# Nanobody design against a DUF4242 domain-containing protein

Target, a DUF4242 domain-containing protein or one domain of it: MARFLIERHIPGIEKMGPAELKAVARKSNNVLAELGSTIRWEHSFILNGKTFCVYEAPDEELIREHARLSGFPCNSILPVAGLLDPSMGE

Starting nanobody, numbered sequentially along the chain: EVQLVESGGGLVQAGESLRLSCAASGSISDIFSIGWYRQPPGKQREGVAAIFLSRYPTYAESVKGRFAISKANAKNTVYLQMNSLRPEDTAVYYCKVDLVNDDYWGQGTQVTVSS

Backbone model:
């Protein structure tokens, strides 16, 4: 299992209301259910006109398959080498 | 039930343009997205462009800046303007309508870009 950061260009996403975001999340969850337990969506950061989505998956192909099934853009896929957080300096 | 009618494919030379259209009719409620996929020879079908929730156009990285998707609000018709075509854009292009519980595909239209 590896972690990936997926860049998706969705102009206007920062202006989506709760009902629209619910529809987007529901579509993603339906596709994840079709793909099975080896792919997991952690969360997404919403920026101006784009998202960075954090996924765990065995490889990039399953992330691309999720994008194909959902119709979401998959503008880049970046493997995450590690995490650094403040607790590590305690 | 949703019916999709695609048109606009053909043979063109590199650098030229084509416009595809897809008219969706029938029981059209709760559309999540409508847009275009393509299947290049010997490759998997891939997303090209879509309009989410009737308001949010999106593009695959490989076509961004060259293709433009638009919607005619009165007719549930989407257009794909394909400019600066390249041989690698050669594919069967499919219209897809994604509903809350189902999806529908057109029969596909061939786009061939010769060098």

All structures and binding outcomes here are computer predictions, not measurements.

## 1. p.Leu53Val and p.Tyr59Ile

In the binder's CDR2, Leu53 rests against target Glu20, and the backbone of Tyr59 hydrogen-bonds to target Asn75. The candidate is predicted to bind far more weakly than the starting design, which remains the running best.

Val53 still meets target Glu20, but Ile59 has no stable contact, and new CDR3 hydrogen bonds to target Asn30 do not compensate. Either β-branched residue might distort CDR2.

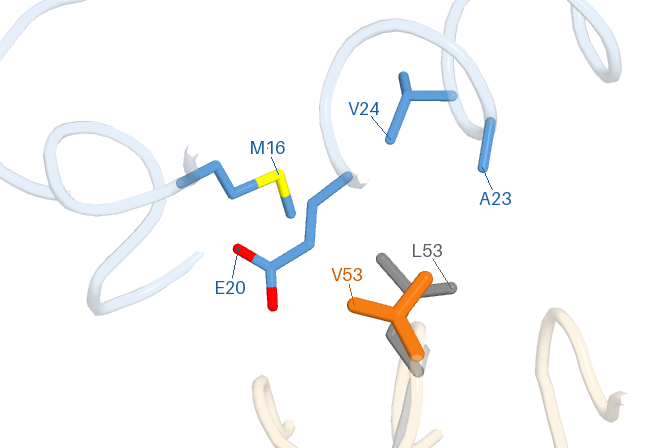
The p.Leu53Val edit beside target Met16, Glu20, Ala23 and Val24, with the old side chain gray, the new one orange and target residues blue. The close-ups each come from a single predicted structure, whose polar contacts are dashed; the discussion ignores those that don't recur across predictions.

## 2. p.Phe32Trp and p.Arg55Leu

Phe32 in CDR1 sits against target Ala23, Val24, Lys27 and Phe72, while Arg55 in CDR2 forms a salt bridge with target Glu20. The calculation strongly disfavors the pair.

No reliable bound arrangement emerges. Leucine cannot form the salt bridge and tryptophan may crowd the patch, but the two effects cannot be separated.

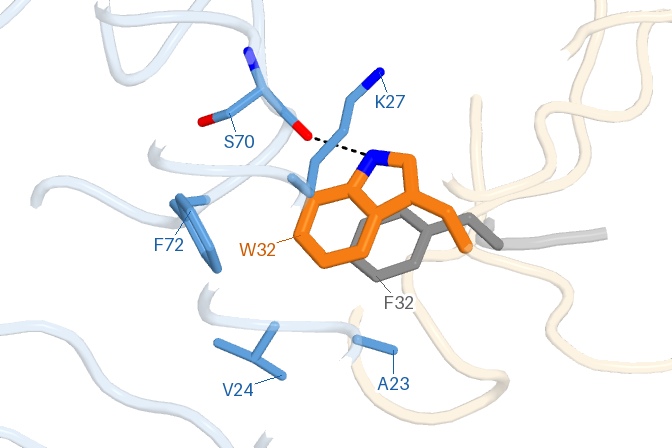
The p.Phe32Trp edit among target Ala23, Val24, Lys27, Ser70 and Phe72.

## 3. p.Phe32Trp and p.Val100Ile

The edit to Phe32, on its largely nonpolar patch, is now paired with one to CDR3's Val100, which only grazes target Arg26 and Asn30. This candidate ranks lower than the running best.

Trp32 loses target Ala23 and hydrogen-bonds to the target's Ser70 backbone, while Ile100 lies against target Arg26 and Lys27. Binder framework residues Tyr37 and Gln44 let go of target Arg68, suggesting that the added bulk shifts the nanobody.

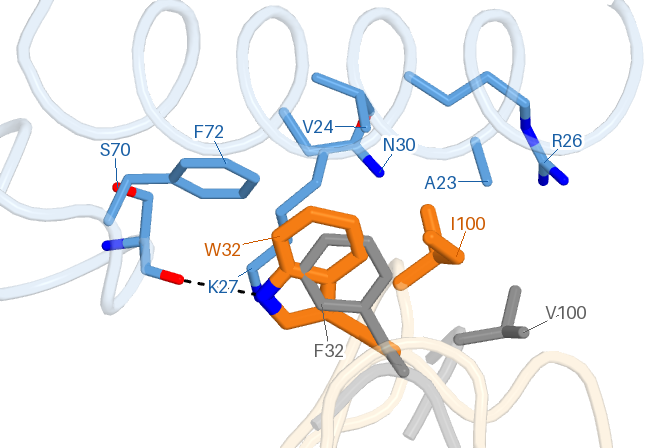
The p.Phe32Trp and p.Val100Ile edits with target Ala23, Val24, Arg26, Lys27, Asn30 and Phe72.

## 4. p.Phe32Glu and p.Tyr59Gln

These edits replace the ring lying between the target's Ala23–Lys27 stretch and Phe72, and the residue whose backbone bonds to target Asn75. The result is expected to be a much weaker binder.

Glu32 makes a salt bridge with target Arg26 but abandons the patch, and Gln59 only brushes target Pro73 and Asn75. An exposed charge pair probably cannot repay the lost packing and backbone bond.

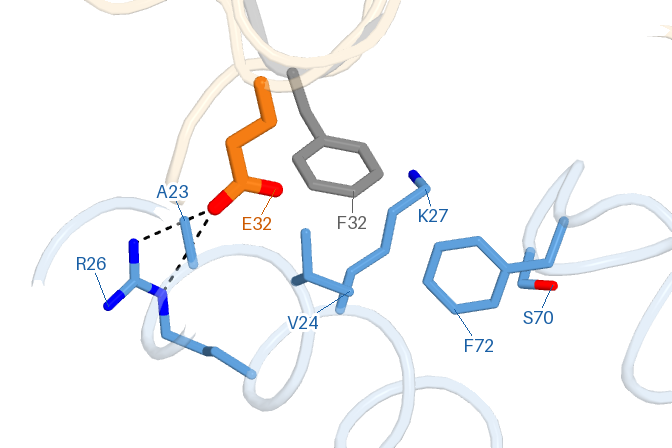
The p.Phe32Glu edit near target Ala23, Val24, Arg26, Lys27 and Phe72.

## 5. p.Asn101Phe

Asn101 in CDR3 has no persistent contact with the target. With phenylalanine here, the design is predicted to bind more tightly and becomes the running best.

Phe101 leans on target Asn30, and binder Asp98 and Val100 gain contacts with target Lys27, although hydrogen bonds from binder Gln44 and Tyr59 drop out. The benefit may come from how CDR3 settles against the target helix more than from the ring's own contact.

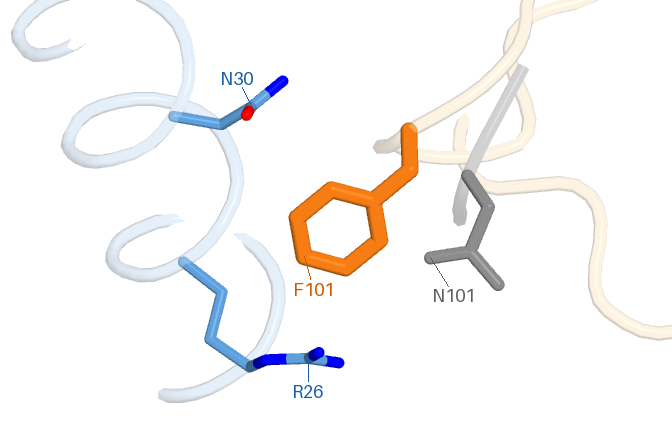
The p.Asn101Phe edit beside target Arg26 and Asn30.

## 6. p.Asp98Glu

Asp98 in CDR3 lies against target Lys27 and forms a salt bridge with it. The candidate ranks far lower.

No dependable complex is predicted. Glutamate keeps the charge but adds a methylene, so the site likely needs aspartate's shorter reach.

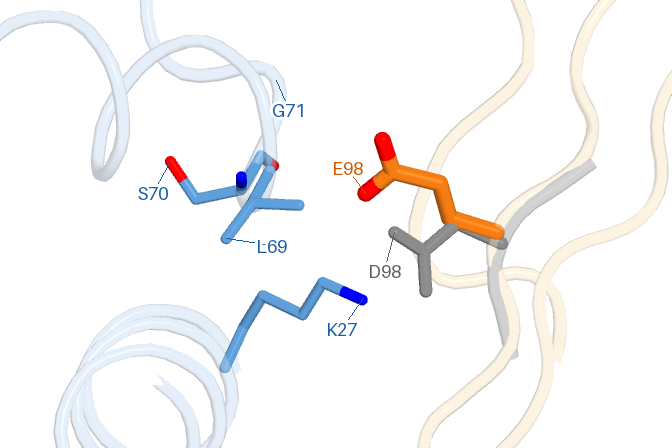
The p.Asp98Glu edit near target Lys27, Leu69, Ser70 and Gly71.

## 7. p.Thr58Ser

Thr58 in CDR2 touches target Ile10 and Pro73. Predicted binding is essentially unchanged, and the edit is not kept.

Ser58 retains target Pro73 but loses Ile10, so threonine's methyl group appears to contribute little.

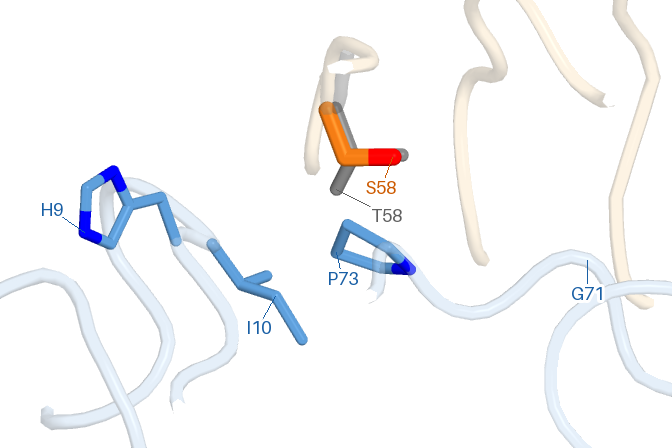
The p.Thr58Ser edit among target His9, Ile10, Gly71 and Pro73.

## 8. p.Phe101Trp

Binder Phe101 rests on target Asn30. The tryptophan version ranks about level with the running best, which stays.

Trp101 makes no lasting contact, and binder Val100 stops packing against target Lys27. Neither contact, it seems, explains the earlier gain by itself.

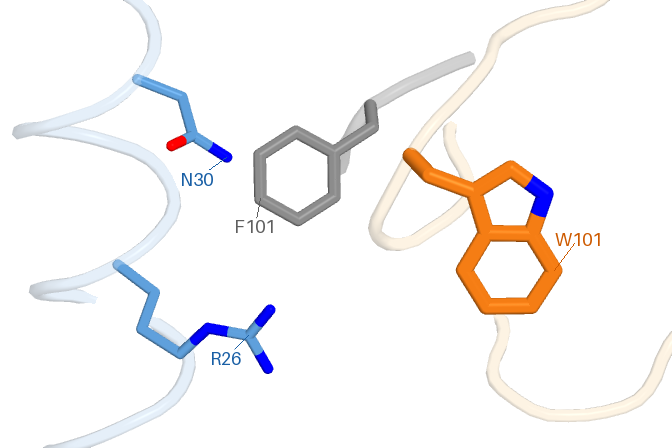
The p.Phe101Trp edit beside target Arg26 and Asn30.

## 9. p.Phe101Tyr

This edit adds a hydroxyl to the binder ring that meets target Asn30. The calculation shows no real preference, so Phe101 stays.

Tyr101 keeps the same contact. With three aromatics performing alike, the position is probably exposed enough to accept different shapes.

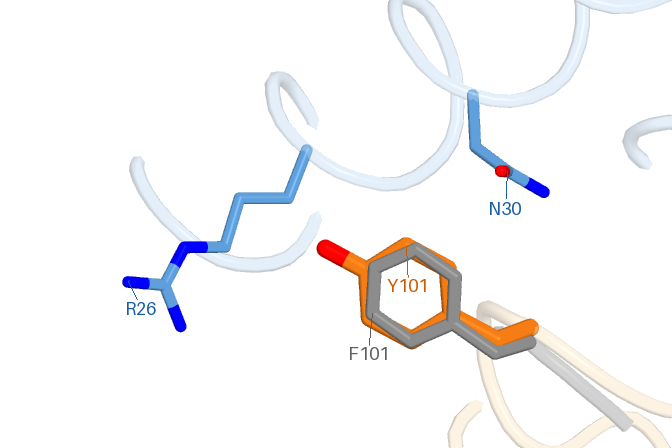
The p.Phe101Tyr edit next to target Arg26 and Asn30.

## 10. p.Phe32Val

Binder Phe32 spans target Ala23, Val24, Lys27 and Phe72. With valine in its place, the design is predicted to bind worse.

Val32 reaches only target Lys27. Binder Ser33 picks up target Gly71 as Phe52 loses it, and binder Tyr56 loses its hydrogen bond to target Glu20. A small side chain likely leaves the patch uncovered and lets its neighbors shift.

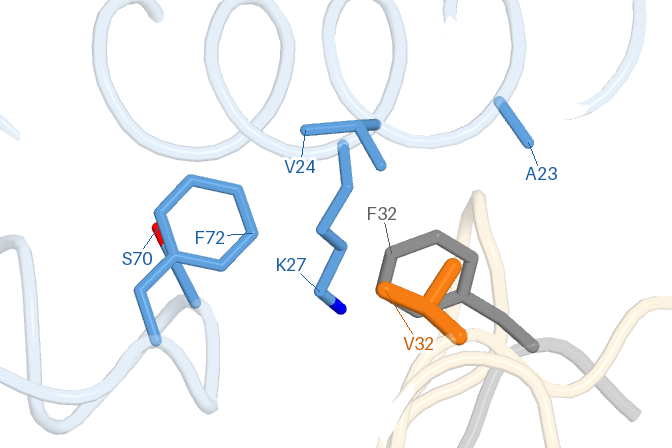
The p.Phe32Val edit among target Ala23, Val24, Lys27 and Phe72.

## 11. p.Pro57Ala and p.Lys96Thr

Pro57 in CDR2 skims target Pro11, and Lys96 in CDR3 hydrogen-bonds to the backbone of target Leu69. The ranking hardly moves, and neither edit is carried forward.

Ala57 remains marginal, Thr96 has no steady partner, and binder Asp98 no longer packs against target Lys27. These contacts look dispensable, unless the two edits offset each other.

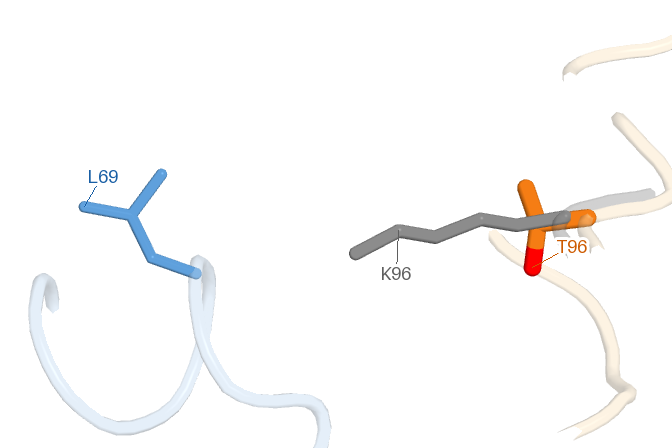
The p.Lys96Thr edit beside target Leu69.

## 12. p.Phe52Tyr

Phe52 in CDR2 lies on the target loop at Gly71 and Phe72. The candidate is expected to be a far weaker binder.

It has no trustworthy placement on the target. The added hydroxyl may clash with the loop or be buried without a partner.

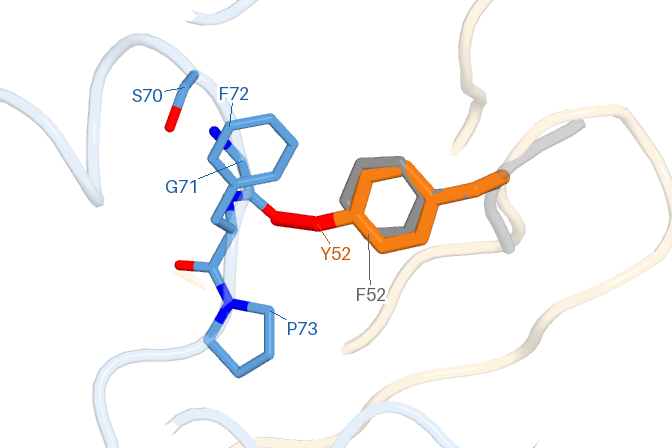
The p.Phe52Tyr edit against target Ser70, Gly71, Phe72 and Pro73.

## 13. p.Phe32Leu and p.Phe52Tyr

Both binder rings touch target Phe72, with Phe32 also reaching the helix around target Val24 and Phe52 reaching target Gly71. The combination is heavily disfavored by the calculation.

Again the complex is uncertain. Tyr52 alone has that effect, so this says little about Leu32 except that it offers no rescue.

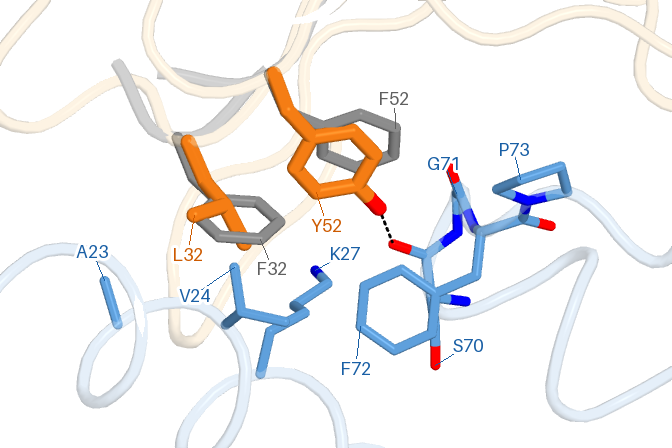
The p.Phe32Leu and p.Phe52Tyr edits around target Ala23, Val24, Lys27, Gly71 and Phe72.

## 14. p.Tyr56Trp

Tyr56 in CDR2 nestles against target Gly12, Met16 and Glu20, and hydrogen-bonds to that glutamate. The candidate is predicted to bind much worse.

Trp56 keeps these neighbors but hydrogen-bonds to the target's Gly12 backbone instead, and binder Val100 loses target Lys27. Tyrosine's hydroxyl probably suits the carboxylate better, and the larger ring may displace the binder.

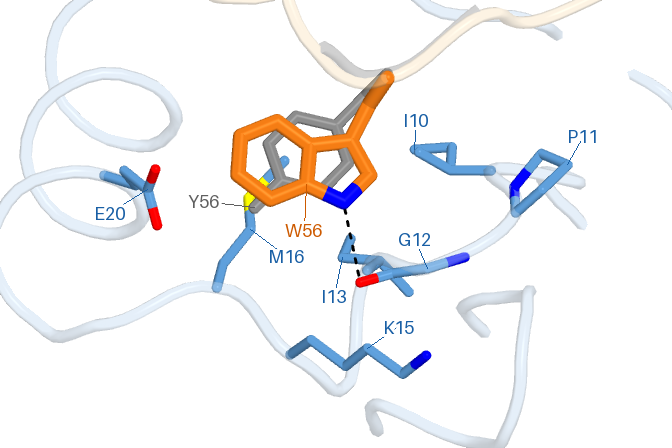
The p.Tyr56Trp edit among target Gly12, Met16 and Glu20.

## 15. p.Val100Met

In the running best, Val100 touches target Lys27 and makes backbone hydrogen bonds to it and to target Asn30. Methionine is favored by the calculation and is carried forward.

Met100 extends across target Ala23, Arg26 and Lys27, keeping the backbone bond to Lys27. Its long, flexible chain plausibly covers the alanine and the aliphatic stems of the basic residues better than a short, branched one.

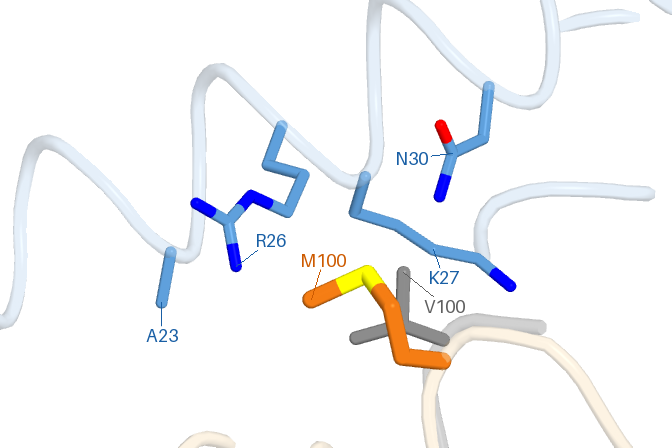
The p.Val100Met edit along target Ala23, Arg26, Lys27 and Asn30.

## 16. p.Phe52Leu and p.Phe101Asp

Binder Phe52 covers target Gly71 and Phe72, and binder Phe101 touches target Asn30. The candidate ranks higher, and both edits enter the running best.

Leu52 meets target Ile10, binder Leu53 gains target Met16, and Asp101 forms a salt bridge with target Arg26. A compact nonpolar residue may seat CDR2 better, and an acid may complement the basic helix face, but neither edit is tested alone.

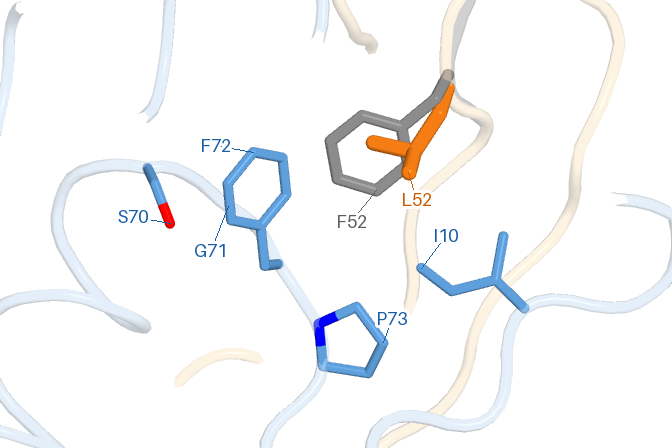
The p.Phe52Leu edit near target Ile10, Gly71, Phe72 and Pro73.

## 17. p.Phe32Leu

Binder Phe32 still contacts target Ala23, Val24, Lys27 and Phe72. With leucine there, the design is predicted to bind far more weakly, and the running best stands.

Leu32 loses target Val24 and Phe72. Binder Asp98 loses its salt bridge to target Lys27 and binder Gln44 releases target Arg68, despite new CDR3 hydrogen bonds. The flat ring probably holds the surrounding interface in register, though the contacts do not clearly explain why leucine costs more than valine.

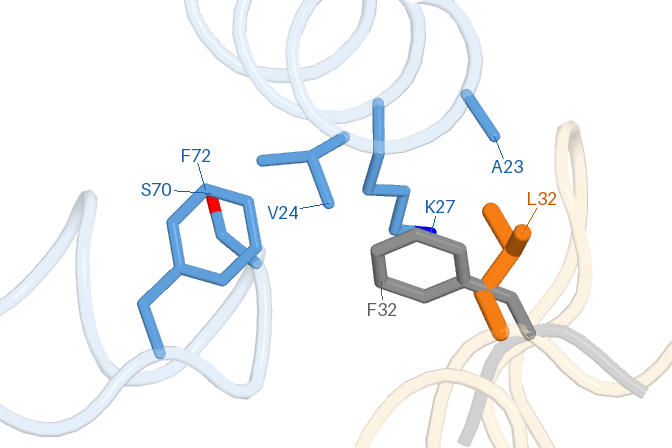
The p.Phe32Leu edit among target Ala23, Val24, Lys27 and Phe72.

## The best design

Candidate 16 is the overall best, carrying p.Phe52Leu, p.Val100Met and p.Asn101Asp relative to the start. It is predicted to bind far better than the starting design, with a confidently modelled interface.

Sequence: EVQLVESGGGLVQAGESLRLSCAASGSISDIFSIGWYRQPPGKQREGVAAILLSRYPTYAESVKGRFAISKANAKNTVYLQMNSLRPEDTAVYYCKVDLMDDDYWGQGTQVTVSS

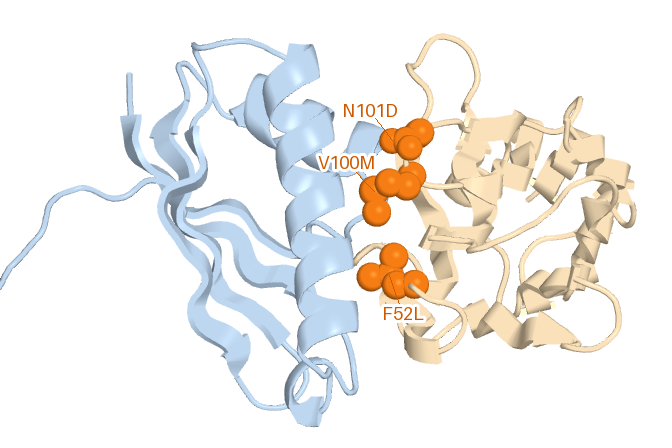
The whole final complex, with the target pale blue, the binder pale orange and side chains that differ from the start as orange spheres.

## What the target wants

The predictions favor phenylalanine at binder position 32, bridging the target's Ala23–Lys27 helix face and Phe72. Along that helix, they favor a short acid at binder 98 for target Lys27 and a flexible nonpolar chain at 100. Binder 101 accepts aromatics or, alongside Leu52, an aspartate that pairs with target Arg26.

In CDR2, they favor Tyr56 bonding to target Glu20 and a nonpolar residue at 52, while Thr58 tolerates trimming to serine. The best model also retains binder Arg55 against target Glu20, binder Tyr37 and Gln44 against target Arg68, and binder Tyr59, Glu61 and Lys64 against target Asn75 and His9, though none is tested singly.

The calculations argue against replacing the binder's Phe32, adding a hydroxyl at 52, enlarging Tyr56 or lengthening Asp98. At these positions, even chemically conservative edits are predicted to weaken binding.